Side chains at the interface of a minibinder and a HAD-IIA family hydrolase

The target, a HAD-IIA family hydrolase from Actinomycetota: MVLASGEGAVVIDLDGVVWLGGEALPGVDRAIEMLREHGIQIIFATNNSSPTIETLQTRLERVGIDAAPEEIVSSALAAVSLVPEDSSVLIFADTGVHHAGEERGFRLDPPFDAVIVGWNRSFDFDTITHASQAIRTGARFIATNDDPTHPTPTGLLPGTGAFIAAIATAAEQVPVIAGKPGAAMVALVRERSDNVAMVIGDRPSTDGAFAHALGVPFGLVRSEATPPSEIVPAIEGATLLDVVTRALGA

The starting binder, 66 residues long: MLTKEQKKVLDNLDDAMEELEGEIMKKSEDPDLRKRAEGAYWRAYDATQAVGEGKTLDEIIATLNR

Predicted structure:
Amino acid sequence: MVLASGEGAVVIDLDGVVWLGGEALPGVDRAIEMLREHGIQIIFATNNSSPTIETLQTRLERVGIDAAPEEIVSSALAAVSLVPEDSSVLIFADTGVHHAGEERGFRLDPPFDAVIVGWNRSFDFDTITHASQAIRTGARFIATNDDPTHPTPTGLLPGTGAFIAAIATAAEQVPVIAGKPGAAMVALVRERSDNVAMVIGDRPSTDGAFAHALGVPFGLVRSEATPPSEIVPAIEGATLLDVVTRALGA
Amino acid sequence: MLTKEQKKVLDNLDDAMEELEGEIMKKSEDPDLRKRAEGAYWRAYDATQAVGEGKTLDEIIATLNR
Repeated sequence: MVLASGEGAVVIDLDGVVWLGGEALPGVDRAIEMLREHGIQIIFATNNSSPTIETLQTRLERVGIDAAPEEIVSSALAAVSLVPEDSSVLIFADTGVHHAGEERGFRLDPPFDAVIVGWNRSFDFDTITHASQAIRTGARFIATNDDPTHPTPTGLLPGTGAFIAAIATAAEQVPVIAGKPGAAMVALVRERSDNVAMVIGDRPSTDGAFAHALGVPFGLVRSEATPPSEIVPAIEGATLLDVVTRALGA
Repeated sequence: MLTKEQKKVLDNLDDAMEELEGEIMKKSEDPDLRKRAEGAYWRAYDATQAVGEGKTLDEIIATLNR
């Protein structure tokens, strides 16, 4: 038994665990219900920086999960948390990062204190030019995640890692990565719970490493897409429901 | 905070993206139809971003009609 009734929090990934391509995975609503019935706090943690927290909340409601905004942490929140309120920030990312920055009072005019890079479909020569120039003149270099690719129904698109490589080359500096398994995401989770009991995700290199960074067991939701890894999960199963059931009774 | 109407628009956009992906982009052997579905998919994606930005319904409709 990895999880005890009335104690602690479970950190749960979204993509590949709650849903895939917008469709709920089997038994997810029941798995969340079981955790709540046992008095276990839930924190959803995603490296997807494109949606706002309210959009993520609405999508969770759509699949039968009633989540408070405080229960949802994204790499967008992690990225902006690394920059003081009211700073001037150059943002190359989707709505999730822009909205999180607005809530911290970020200004968008030079001189810039930081550059935040997240996934977006508008990356181009001007992005590289403006980001690298700001970084070379003293702006902090922050990225939401470093995934090399972004899977879509239309195929593999470039991920934020490709954007980072281009910018880092021109700026001659590497970014701080805010999302899982990074320290910014660890800090956001710890602000929400001082007693994390487990991390559940579908990617050992990300979610397993994040469990390690938090010092807690890793629960793996394994599918055909799960890459090979040396990271050994404490529990694994084909669905979130399988992992939660074993964690409560195993 | 999204209004009830904005949440409904978001749900409809997500439904459309799922249908375009599942029924046309993955199944159709017609490359012209797949390409049109891809365009519609990404316009719907951009519209979900506009909902998150708090855009008006007219602005969201304009995104879908690009």

The binder's N-terminus and first helix lie along a target helix bearing Glu54, Thr55, Thr58, Arg59, Glu61 and Arg62, near the target's Glu23. Its second helix meets target Ser50, Asp94, Thr95, Trp119 and Arg121, and both helices reach the target loop around Pro153. All structures and outcomes here come from computation, and no affinity has been measured. Each variant is compared with the parent sequence, meaning the best design so far.

Problem: Does the L2F variant retain less affinity for the target than the parent sequence?

Solution: No, it is predicted to retain about the same, and the edit is not kept. In the binder's N-terminal loop, Leu2 rests against target Glu54 and hydrogen-bonds to it through the backbone. Phe2 does both and also reaches target Thr55 and Thr58, but binder Gln49 loses its hydrogen bond to the backbone of target Thr95.

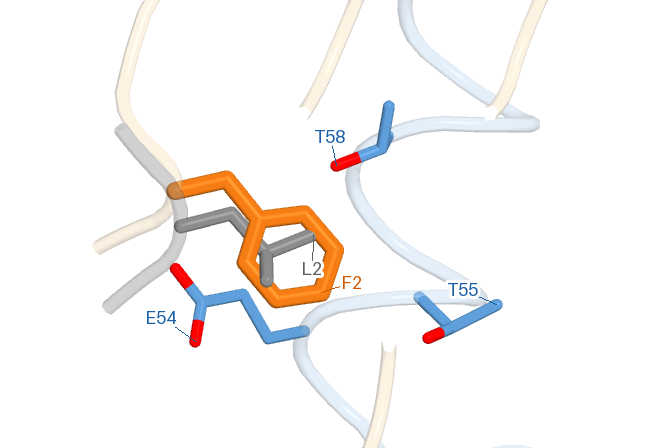
L2F beside target Glu54, Thr55 and Thr58, with the old side chain gray, the new one orange and target residues blue. The close-ups each come from a single predicted structure, whose polar contacts are dashed; the text goes by what most predictions agree on, which may be fewer bonds.

Problem: Would E18M with E21F hurt the binder's grip on the target?

Solution: Yes, predicted binding weakens greatly. In the first helix, binder Glu18 forms a salt bridge with target Arg62 close to the like-charged target Glu23, while binder Glu21 lies against target Pro153. With both acids made hydrophobic, the binder cannot be placed reliably, and neither edit can be blamed alone.

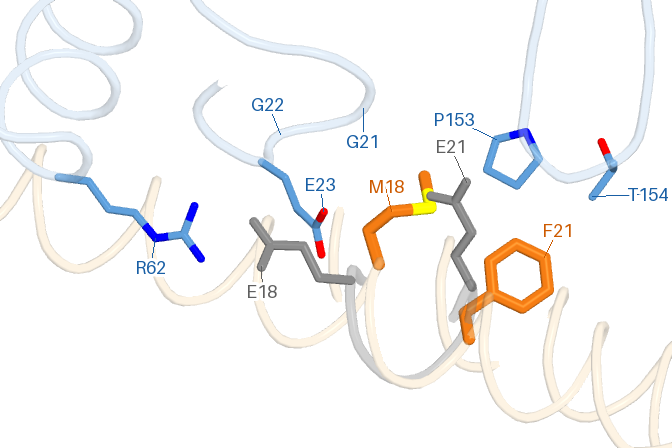
E18M and E21F overlaid on the parent's pose, near target Glu23, Arg62 and Pro153.

Problem: How does M1F look for binding?

Solution: Poor; computed binding deteriorates sharply. Binder Met1 touches target Glu54 and makes a backbone hydrogen bond to it. The variant has no dependable pose, and since phenylalanine offers the same backbone, the contacts leave this unexplained.

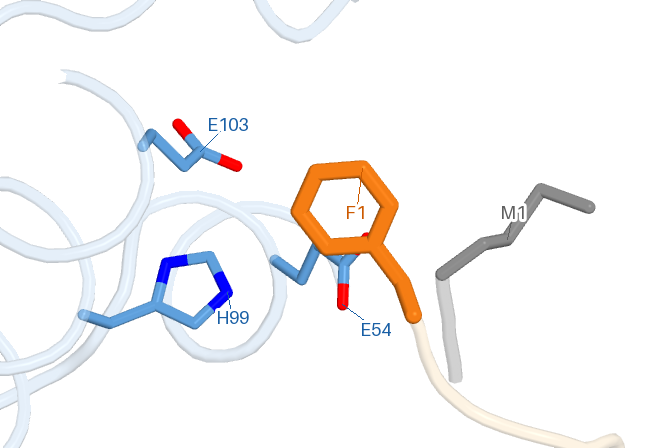
M1F overlaid on the parent's pose, near target Glu54, His99 and Glu103.

Problem: After E21R, does the binder attach to the target better than before?

Solution: No, it is predicted to attach far less well. Binder Glu21 lies against target Pro153, whereas the arginine variant finds no convincing placement. A longer, positive side chain may suit this loop poorly.

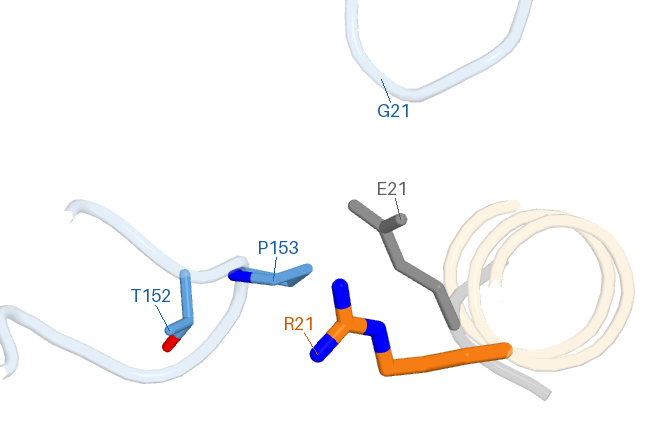
E21R with target Gly21, Thr152 and Pro153.

Problem: Would you expect E38R to help this binder engage the target?

Solution: No, it is expected to hinder engagement severely. Glu38, in the binder's second helix, sits against target Thr154, and with arginine the binding arrangement becomes uncertain. Charge reversal may be responsible, although Glu38 has no salt bridge with the target to lose.

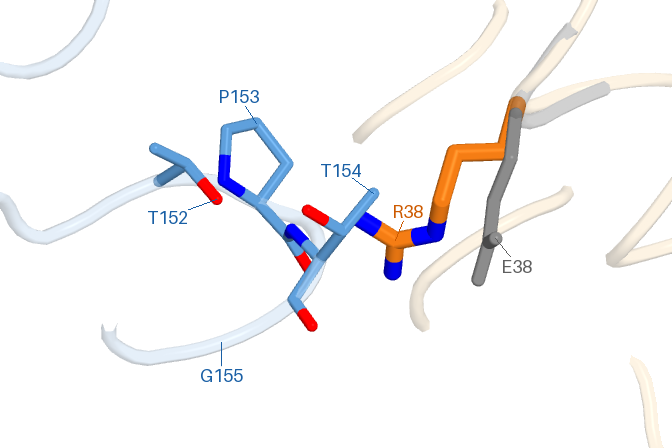
E38R overlaid on the parent's pose, beside target Thr152 through Gly155.

Problem: Does the D11Y variant retain less affinity than the parent sequence?

Solution: No, it is predicted to hold more, and D11Y is carried forward. Asp11, in the binder's first helix, only grazes target Thr58 and Arg62, whereas Tyr11 packs against both. Its broad ring probably covers surface that aspartate cannot reach. Binder Asp14 also settles against target Arg59 and Arg62, and binder Trp42 against target Thr154.

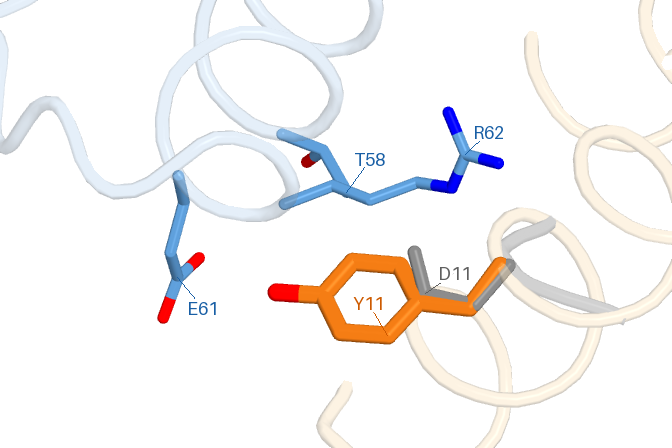
D11Y with target Thr58, Glu61 and Arg62.

Problem: With Tyr11 in the binder, would L2F hurt its grip?

Solution: Yes, modelled binding is much weaker. Binder Leu2 contacts target Glu54, but the phenylalanine variant yields no trustworthy pose. The same edit is neutral in the starting design, so its effect appears to depend on the rest of the sequence.

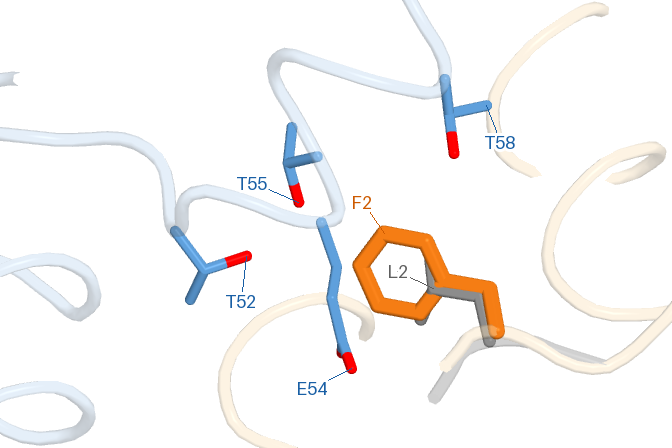
L2F overlaid on the parent's pose, near target Glu54, Thr55 and Thr58.

Problem: How does L2V look for binding?

Solution: Poor; predicted binding declines. Binder Val2 still touches target Glu54, as leucine does, and makes a backbone hydrogen bond to it. The contacts do not show why the shorter side chain fares worse.

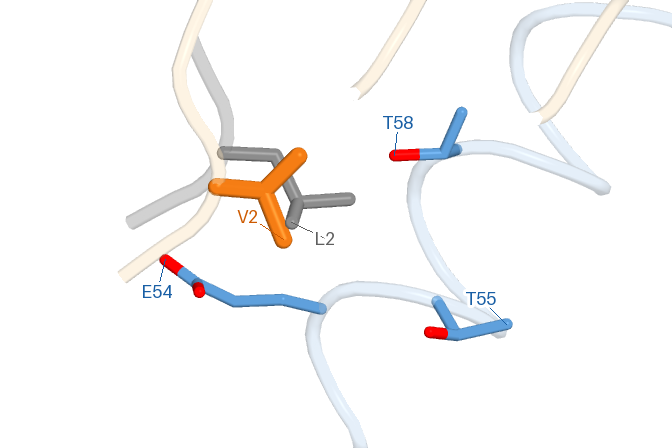
L2V with target Glu54, Thr55 and Thr58.

Problem: After E18S and E38R together, does the binder attach better?

Solution: No, it is computed to attach far less well. Serine removes the acid that pairs with target Arg62, arginine replaces the one beside target Thr154, and no reliable complex emerges. E38R is damaging alone in the starting design, so this says little about E18S.

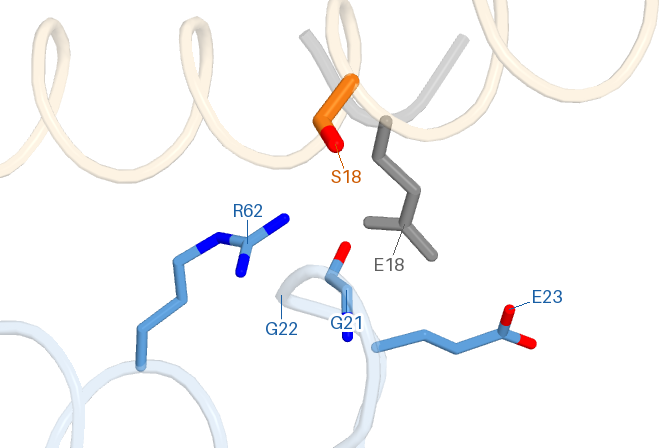
E18S overlaid on the parent's pose, near target Glu23 and Arg62.

Problem: Would you expect E38K to help engagement?

Solution: No, predicted engagement suffers greatly. Binder Glu38 packs against target Thr154, which Lys38 scarcely reaches. Since arginine also fares badly, this position probably disfavors long, positive side chains.

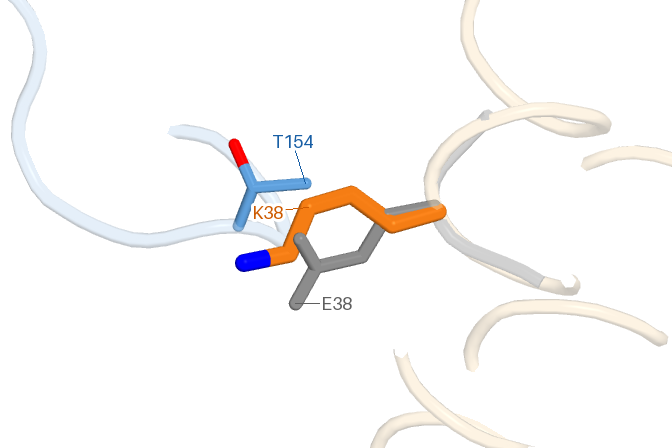
E38K with target Thr154.

Problem: Does the M25L variant retain less affinity than the parent sequence?

Solution: No, its predicted affinity is higher, and M25L joins D11Y. Late in the binder's first helix, Met25 and Leu25 each lie against target Pro153. The contacts do not distinguish them, but the less flexible leucine may fit the proline ring at a smaller cost in freedom of movement.

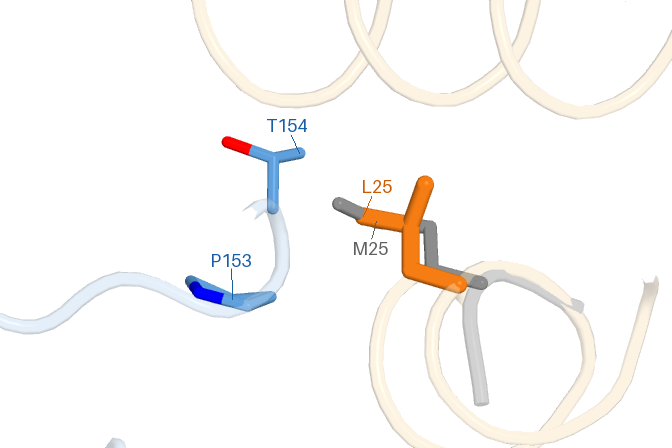
M25L with target Pro153 and Thr154.

Problem: With Tyr11 and Leu25 in the binder, would L2F hurt its grip?

Solution: Yes, it is predicted to weaken binding greatly. The binder shifts, and Phe2 lies on target Thr95 and His99, leaving leucine's place at Glu54. Binder Lys7 switches its salt bridge from target Glu61 to Glu54, and the backbone of binder Met1 moves from target Glu54 to Glu102. The ring seems to favor a different seating in this sequence.

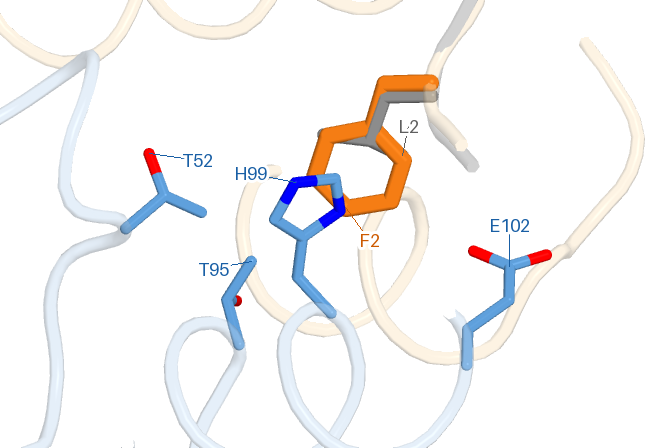
L2F near target Thr95, His99 and Glu102, with the parent overlaid on the new pose.

Problem: How does Y11R look for binding?

Solution: Poor; modelled binding falls steeply. Binder Arg11 keeps tyrosine's contact with target Arg62 but loses target Thr58, and the neighboring positive charges may repel. Binder Lys7 also loses its salt bridge to target Glu61, and binder Gln49 gives up contacts with target Asp94 and the Thr95 backbone.

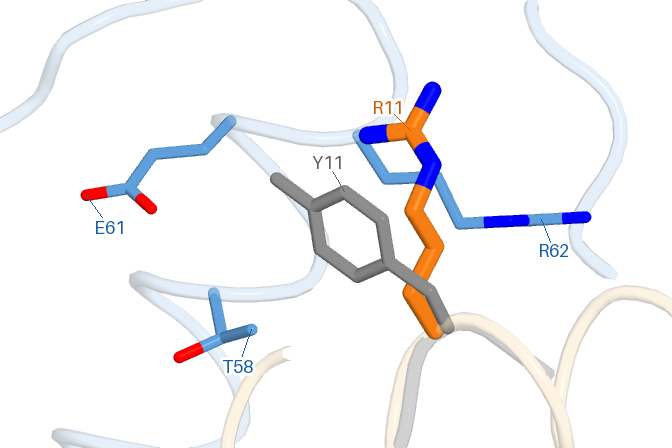
Y11R with target Thr58, Glu61 and Arg62.

Problem: After L2H and E18K together, does the binder attach better?

Solution: Yes, it is predicted to attach better, and both edits are kept. Binder His2 preserves leucine's contacts with target Glu54, touches target Thr55 and hydrogen-bonds to target Thr58. Binder Lys18 gives up glutamate's salt bridge with target Arg62 for one with target Glu23, turning a likely repulsion into attraction. Binder Tyr11 also gains a hydrogen bond to the backbone of target Thr58. Either edit, or both, could account for the gain.

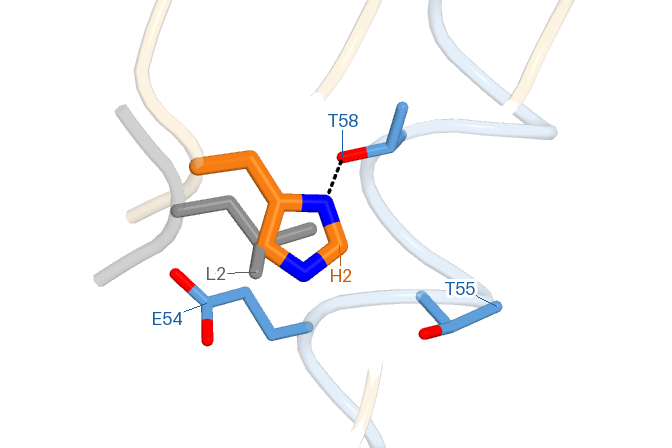
L2H with target Glu54, Thr55 and Thr58.

Problem: Would you expect E21D with T63V to help engagement?

Solution: No, computed engagement seems unaffected, and the parent sequence stays. Binder Asp21 keeps glutamate's charge and its contact with target Pro153, which may explain why it is tolerated where arginine is not. Position 63, in the binder's third helix, makes no lasting target contact with either side chain.

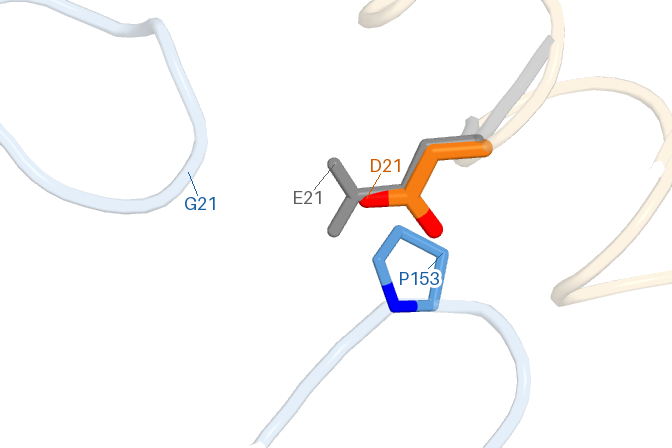
E21D with target Gly21 and Pro153.

Problem: Does the L10Y variant retain less affinity than the parent sequence?

Solution: Yes, it is predicted to retain much less. Binder Leu10 nestles against target Thr55, Thr58 and Arg59, while Tyr10 touches only the threonines. Binder Asp14 moves its salt bridge from target Arg59 to Arg62, and binder Tyr11 loses its hydrogen bond to target Thr58. The ring may be too bulky to fit between the helices without disturbing its neighbors.

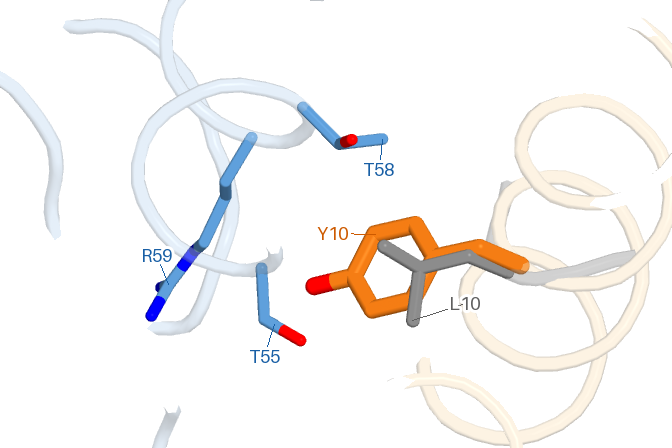
L10Y with target Thr55, Thr58 and Arg59.

Problem: Would Y11N with Q49H hurt the binder's grip?

Solution: Yes, predicted binding weakens. Binder Asn11 touches target Arg62 but loses tyrosine's hold on target Thr58. In the second helix, binder His49 still hydrogen-bonds to target Thr95 and touches target Ser50, but lacks glutamine's bond to the Ser50 backbone and its contact with target Asp94. Binder Tyr45 loses its bond to Ser50 too. Either edit could be responsible.

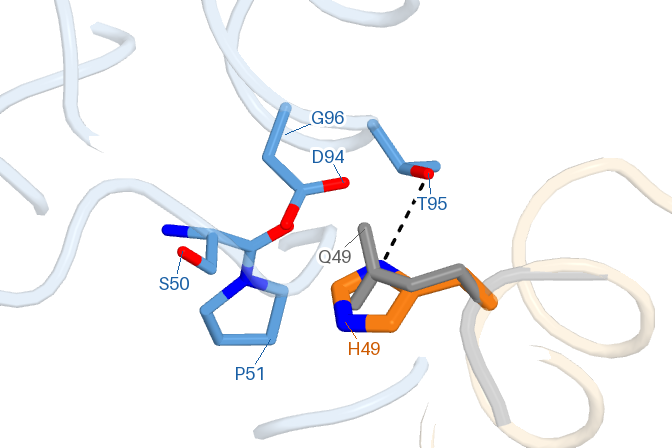
Q49H with target Ser50, Asp94 and Thr95.

Problem: How does D15E look for binding?

Solution: Poor; computed binding worsens. Binder Glu15 forms a salt bridge with target Arg62, just as Asp15 does, but binder Tyr11 loses its hydrogen bond to the backbone of target Thr58. The longer acid may nudge the first helix out of position.

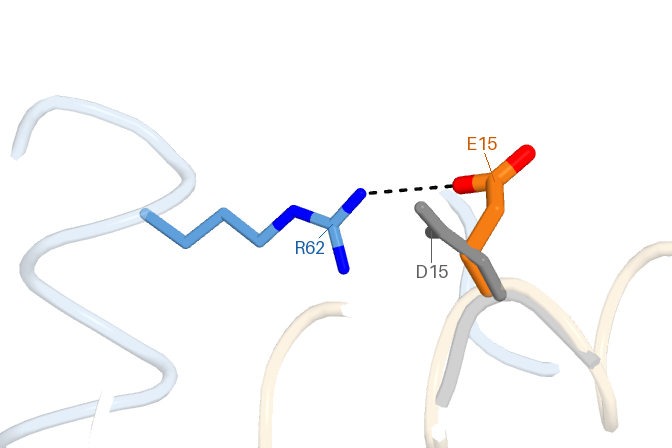
D15E with target Arg62.

The best design overall carries L2H, D11Y, E18K and M25L. It is predicted to bind far better than the starting design, and its interface is modelled with confidence.

Its sequence: MHTKEQKKVLYNLDDAMKELEGEILKKSEDPDLRKRAEGAYWRAYDATQAVGEGKTLDEIIATLNR

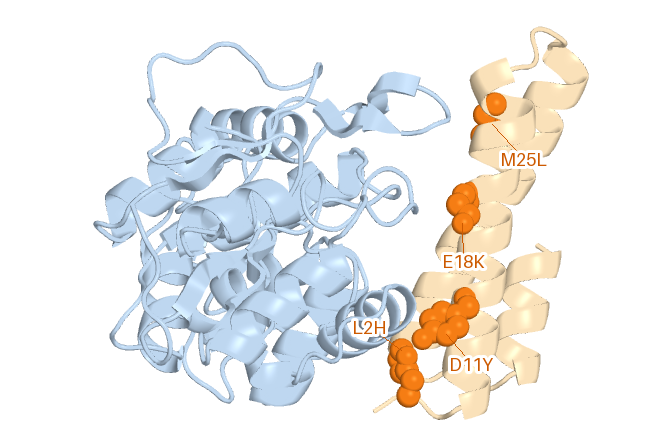
The final complex, with the target pale blue, the binder pale orange and the side chains from L2H, D11Y, E18K and M25L as orange spheres.

Along the target helix, the predictions favor a binder with a compact hydrophobic Leu10 and an aromatic Tyr11 covering target Thr58 and Arg62. Complementary charges surround them, with binder Lys7, Asp14 and Asp15 meeting target Glu61, Arg59 and Arg62, respectively. Binder His2 and Lys18 are favored as a pair, offering a hydrogen bond to target Thr58 and a positive charge to target Glu23.

At target Pro153 and Thr154, the predictions favor binder Leu25 and acids at positions 21 and 38. The rest of the modelled interface lies on the binder's second helix: Tyr41 on target Pro153, Trp42 against target Trp119 and Leu157, Asp46 paired with target Arg121, and Tyr45, Gln49 and Glu53 hydrogen-bonding around target Ser50, Asp94 and Thr95. No variant tests these second-helix residues individually.

In the binder, the predictions argue against phenylalanine at positions 1 and 2, valine at 2, tyrosine at 10, a longer acid at 15, and positive side chains at 11, 21 and 38.